Client: Acyl carrier protein has a distinctive serine at the start of a helix, where such proteins normally carry their phosphopantetheine arm. That protein, from Pseudomonadota, is my target: MTIDIDELKNLILDAAEKEEPDGGISPDEVLFGEESRLDLDSIDALQISMAIQQRYGIRLSDSKETRRAMASLQSLAAFLSQ

My starting antibody Fv is: VH: QVQLQESGPGLVKPSETLSLTCTVSGGSISDSYYIWGWIRQPPGKGLEWIGSIWLDWWPNYNPSLKSRVTISVDTSKNQFSLKMNSMTAADTAVYYCARETAAPIGALDLRILIWFDYWGQGTLVTVSS VL: QSALTQPPSVSGAPGQRVAISCTGSSAKTRGILVIHWYQQLPRTAPKLLIYGNSNRPSGVPDRFSGSQSGTSASLVITGLQPEDEADYFCQSFDNKGLRRVFGTGTKVTVL

Consultant: That serine is target S42, numbering sequentially along each chain, the antibody's included. The site runs along its helix to Q54 and takes in neighbouring loops and helices. All the complexes here are models, and every outcome is a prediction drawn from them, not a measurement.

Client: Heavy I112, in CDR-H3, rests on target Q47 and M50. Briefly, heavy I112V and binding?

Consultant: No predicted effect. Valine reaches the same residues, so the extra carbon seems dispensable. The starting Fv remains the working design.

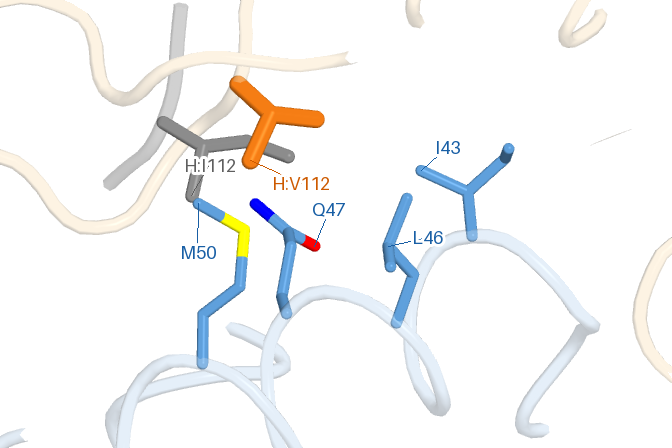
Heavy I112V near target Q47 and M50, with the old side chain gray, the new one orange and target residues blue. Here and below, any dashes link polar atoms that lie close in one sampled model; the description keeps to bonds found in a majority of the models.

Client: Heavy L110, in the same loop, touches target D14, A15 and A51. Is the L110R mutant a downgrade?

Consultant: Yes, a predicted downgrade, so leucine stays. Arginine keeps only A15 and forms no salt bridge with the nearby acids, while heavy R111 loses target E17. A second long, positive side chain may unsettle this stretch of loop.

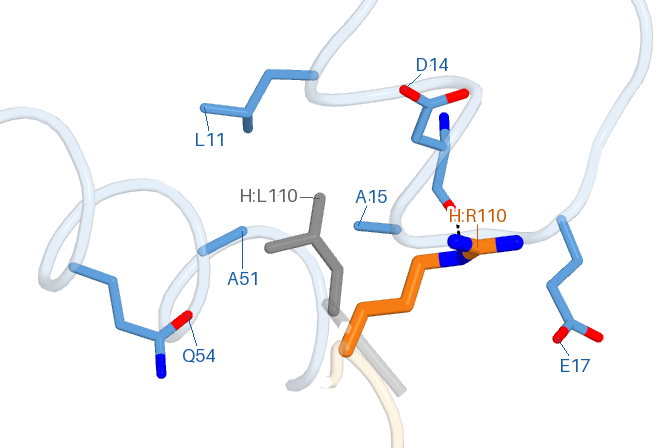
Heavy L110R near target D14, A15, E17 and A51.

Client: Heavy P104 in CDR-H3 lies against target M50, and light F93 in CDR-L3 grazes target I43. Is heavy P104A with light F93N favourable?

Consultant: Neutral in the models, and not kept. Alanine hardly reaches M50 and asparagine makes no lasting contact. A new salt bridge from light K96 to target D44 may offset the lost packing.

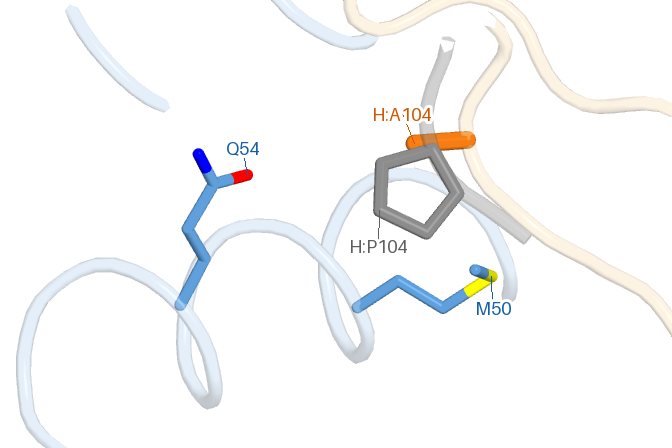
Heavy P104A beside target M50 and Q54.

Client: Heavy S32 in CDR-H1 hydrogen-bonds to the target's L60 backbone and touches S61. Heavy W54 in CDR-H2 covers target S42, A45, L46 and S49. Would binding be better or worse after S32Y with W54I?

Consultant: Neither, it should be similar, so neither edit is kept. Isoleucine holds only S42 and L46, while tyrosine hydrogen-bonds to S49 and the A45 backbone and packs from L46 across to T66. One ring plausibly takes over ground the other vacates.

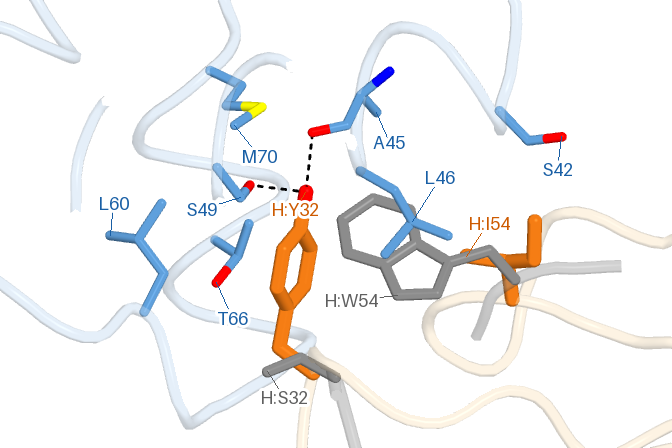
Heavy S32Y and W54I around target A45, L46, S49 and L60.

Client: In CDR-H2, heavy L55 touches target S63, while heavy D56 hydrogen-bonds to it and forms a salt bridge with target R67. Is L55M with D56E likely to make the binder stickier?

Consultant: No, likely less sticky, and the pair is dropped. Methionine adds target T66, but glutamate loses both polar links, and heavy W57 slips off target F32, A45 and T66. The longer acid may fit poorly despite its identical charge, though either edit could be responsible.

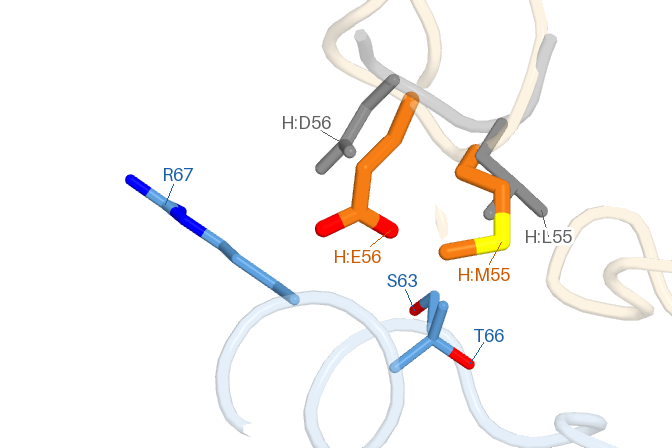
Heavy L55M and D56E facing target S63, T66 and R67.

Client: Heavy W57 packs against target F32, S42, A45, T66, R67 and M70. Heavy W58 meets target F32, G33 and D41, and its backbone hydrogen-bonds to S42. What do W57T and W58N together do to binding?

Consultant: They impair it severely in the prediction, so both tryptophans stay. The mutant has no reliable bound arrangement, leaving no new contacts to describe. Small polar residues presumably cannot replace those broad rings, although their separate shares are unknown.

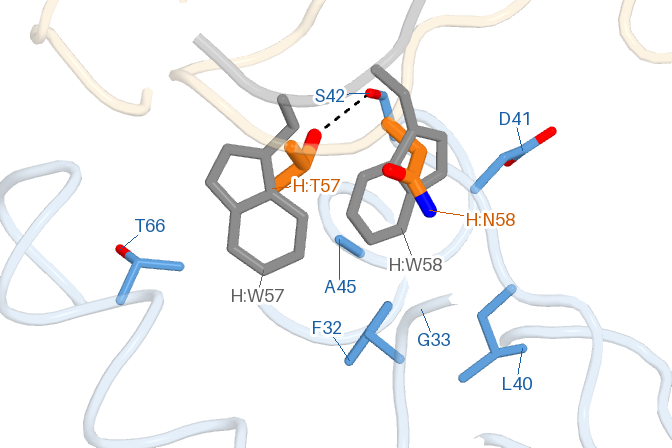
Heavy W57T and W58N near target F32, D41, S42 and A45.

Client: Back to heavy L110, on target D14, A15 and A51. Should I consider L110D a downgrade?

Consultant: No, the models make it a lateral move, and it is not adopted. Aspartate has no persistent target contact, so leucine's packing appears optional. That suggests arginine's penalty comes from its own size or charge.

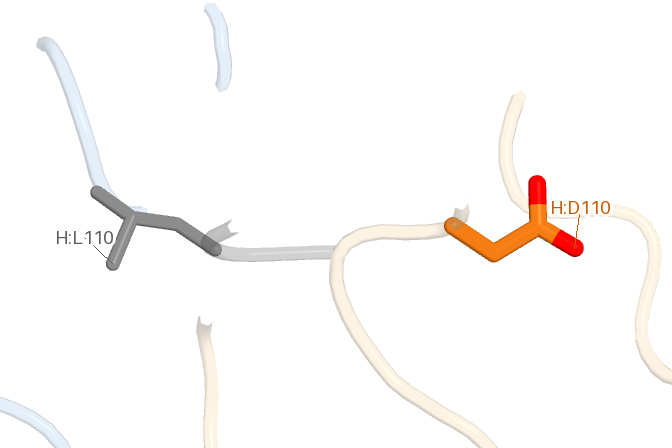
Heavy L110D, with the old binder laid onto the new pose and no target residue close enough to draw.

Client: Heavy Y33, in CDR-H1, hydrogen-bonds to target Q53 and leans on Q53 and R59. Is Y33S a favourable change?

Consultant: It is predicted to be neither favourable nor harmful, so tyrosine remains. Serine gives up Q53 but hydrogen-bonds to R59, which may be compensation enough on this polar patch.

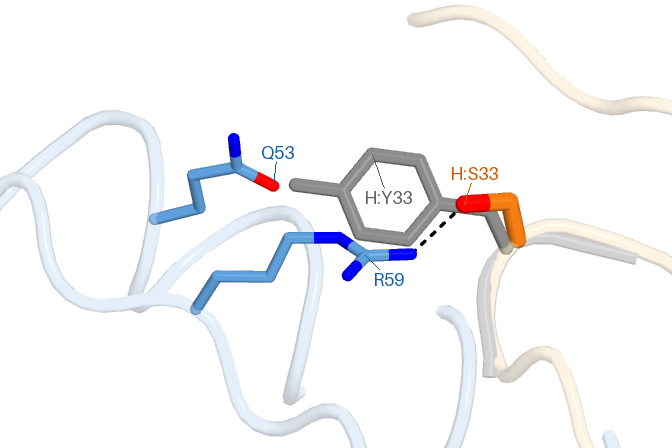
Heavy Y33S beside target Q53 and R59.

Client: Heavy P104 again, resting on target M50. Better or worse after P104F?

Consultant: Far better, by prediction, and this mutant becomes the working design. Phenylalanine covers M50 and extends to target Q54. Methionine's flexible, nonpolar side chain suits an aromatic ring, so burying more of this helix face probably explains the gain. CDR-H2 also picks up hydrogen bonds to target D41 and S42.

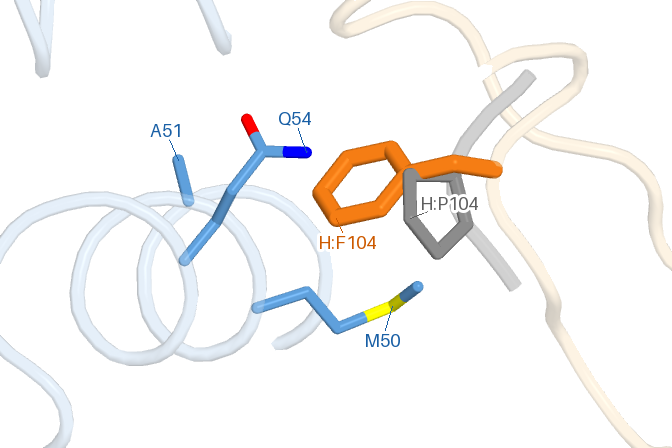
Heavy P104F against target M50, A51 and Q54.

Client: In that design, light R100 in CDR-L3 touches target I43. Would R100V make it stickier?

Consultant: No, likely unchanged, and arginine stays. Valine loses the contact, but light F93 settles against I43, perhaps standing in for it.

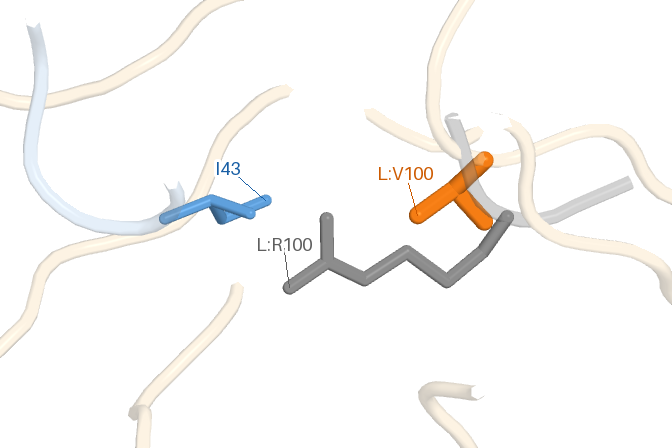
Light R100V near target I43.

Client: Heavy I114 in CDR-H3 sits on target I43, and light N95 in CDR-L3 only brushes target E17 and Q47. How does heavy I114L with light N95F affect binding?

Consultant: No computed effect, so neither goes forward. Leucine skims target I43 and L46, and phenylalanine finds no stable partner. A ring apparently adds little without a surface to lie on.

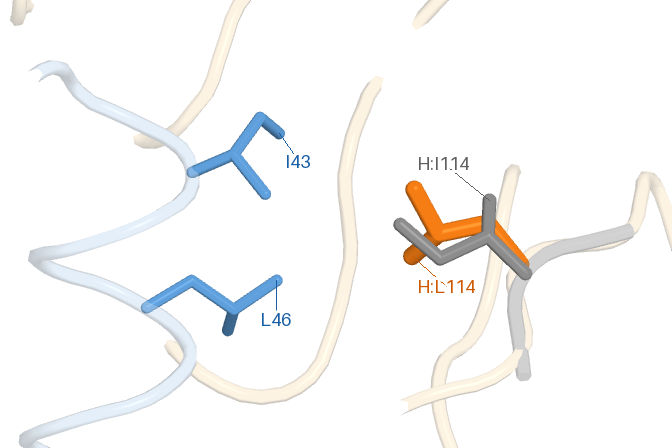
Heavy I114L beside target I43 and L46.

Client: Heavy S32 now hydrogen-bonds to target R59 and L60 and touches S61, while light N95 still brushes target E17 and Q47. Is heavy S32I with light N95R a downgrade?

Consultant: No, a predicted upgrade, and both edits join the working design. Isoleucine trades the hydrogen bonds for packing on L60. Arginine forms salt bridges with target D41 and D44, lies along I43 and hydrogen-bonds to Q47. Matching that acidic patch is an attractive explanation, but no mutant separates the two edits.

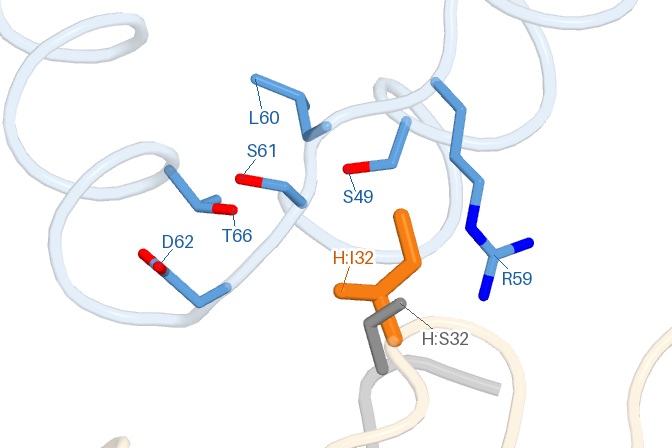
Heavy S32I near target R59, L60 and S61.

Client: In CDR-H3, heavy I105 has no regular target contact, and the backbone of heavy A107 hydrogen-bonds to target Q54. Is I105A with A107P favourable?

Consultant: Neutral, the models say, and the pair is left out. Alanine also stays clear of the target, and proline, which has no backbone NH to donate, only grazes Q54. That hydrogen bond seems to be worth little.

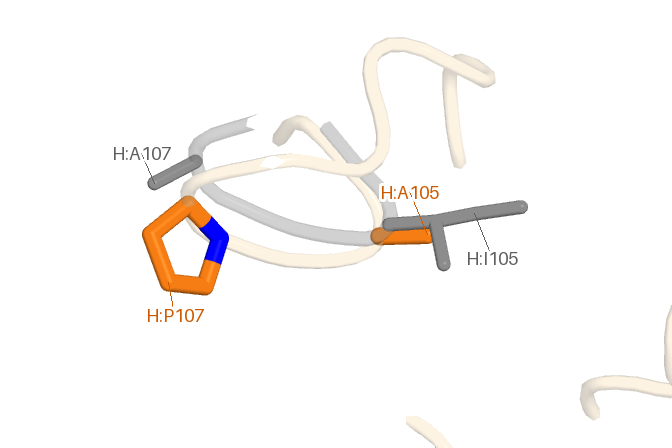
Heavy A107P and I105A, with no target residue close enough to draw.

Client: Heavy Y33 now packs against target M50, Q53 and R59, and heavy F104 against target M50, A51 and Q54. Better or worse after Y33E with F104S?

Consultant: Far worse in the prediction, so both rings stay. Glutamate gains a salt bridge with R59 but leaves M50 and Q53. Serine scarcely meets M50, and heavy A102 loses it too. Uncovering that methionine is the likely cost. The earlier single edits point toward losing F104, though glutamate may contribute.

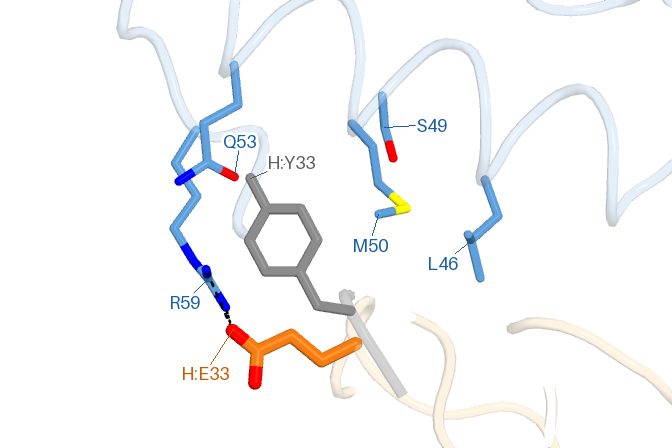
Heavy Y33E near target M50, Q53 and R59.

Client: Light K96, in CDR-L3, makes no consistent target contact here. Is K96S likely to make the binder stickier?

Consultant: No, likely unchanged, and lysine remains. Serine does not engage the target either, so there is probably little to gain or lose.

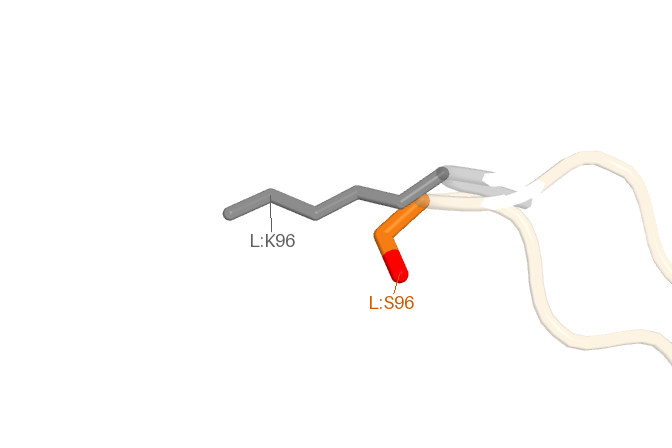
Light K96S, with no target residue close enough to draw.

Client: Which design is best overall?

Consultant: The one carrying heavy S32I, heavy P104F and light N95R. It is predicted to bind far better than the start, with a confidently modelled interface. Its sequence is: VH: QVQLQESGPGLVKPSETLSLTCTVSGGSISDIYYIWGWIRQPPGKGLEWIGSIWLDWWPNYNPSLKSRVTISVDTSKNQFSLKMNSMTAADTAVYYCARETAAFIGALDLRILIWFDYWGQGTLVTVSS VL: QSALTQPPSVSGAPGQRVAISCTGSSAKTRGILVIHWYQQLPRTAPKLLIYGNSNRPSGVPDRFSGSQSGTSASLVITGLQPEDEADYFCQSFDRKGLRRVFGTGTKVTVL

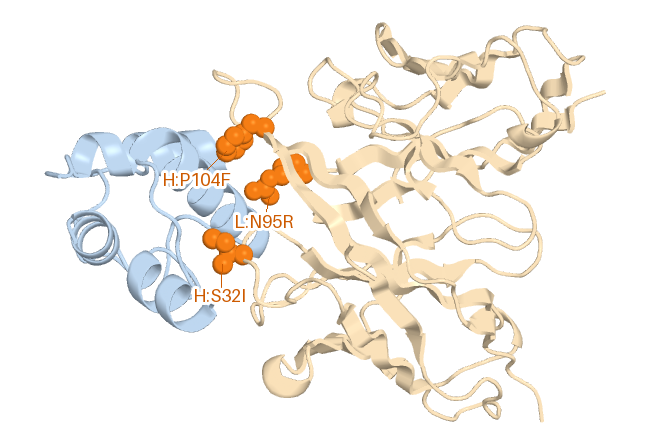
The final complex, with the target pale blue, the binder pale orange and side chains that differ from the start as orange spheres.

Client: What does this target want from a binder?

Consultant: The predictions favor aromatic cover in two places. Heavy F104 lies over target M50, A51 and Q54, the clearest gain from a single edit. Heavy W57 and W58 cover the region around target F32 and S42, with the short acid of heavy D56 next door, pairing with target R67. Heavy W54 and I112 supply nonpolar contact to target L46 in between. The models also favor arginine at light 95, facing target D41 and D44, together with isoleucine at heavy 32 against target L60.

They disfavor replacing both tryptophans with small polar residues, stripping the rings from heavy 33 and 104 together, combining heavy L55M with D56E, and placing arginine at heavy 110. Light 96 and 100 look tolerant, and a new salt bridge should not be expected to repay lost nonpolar cover over target M50.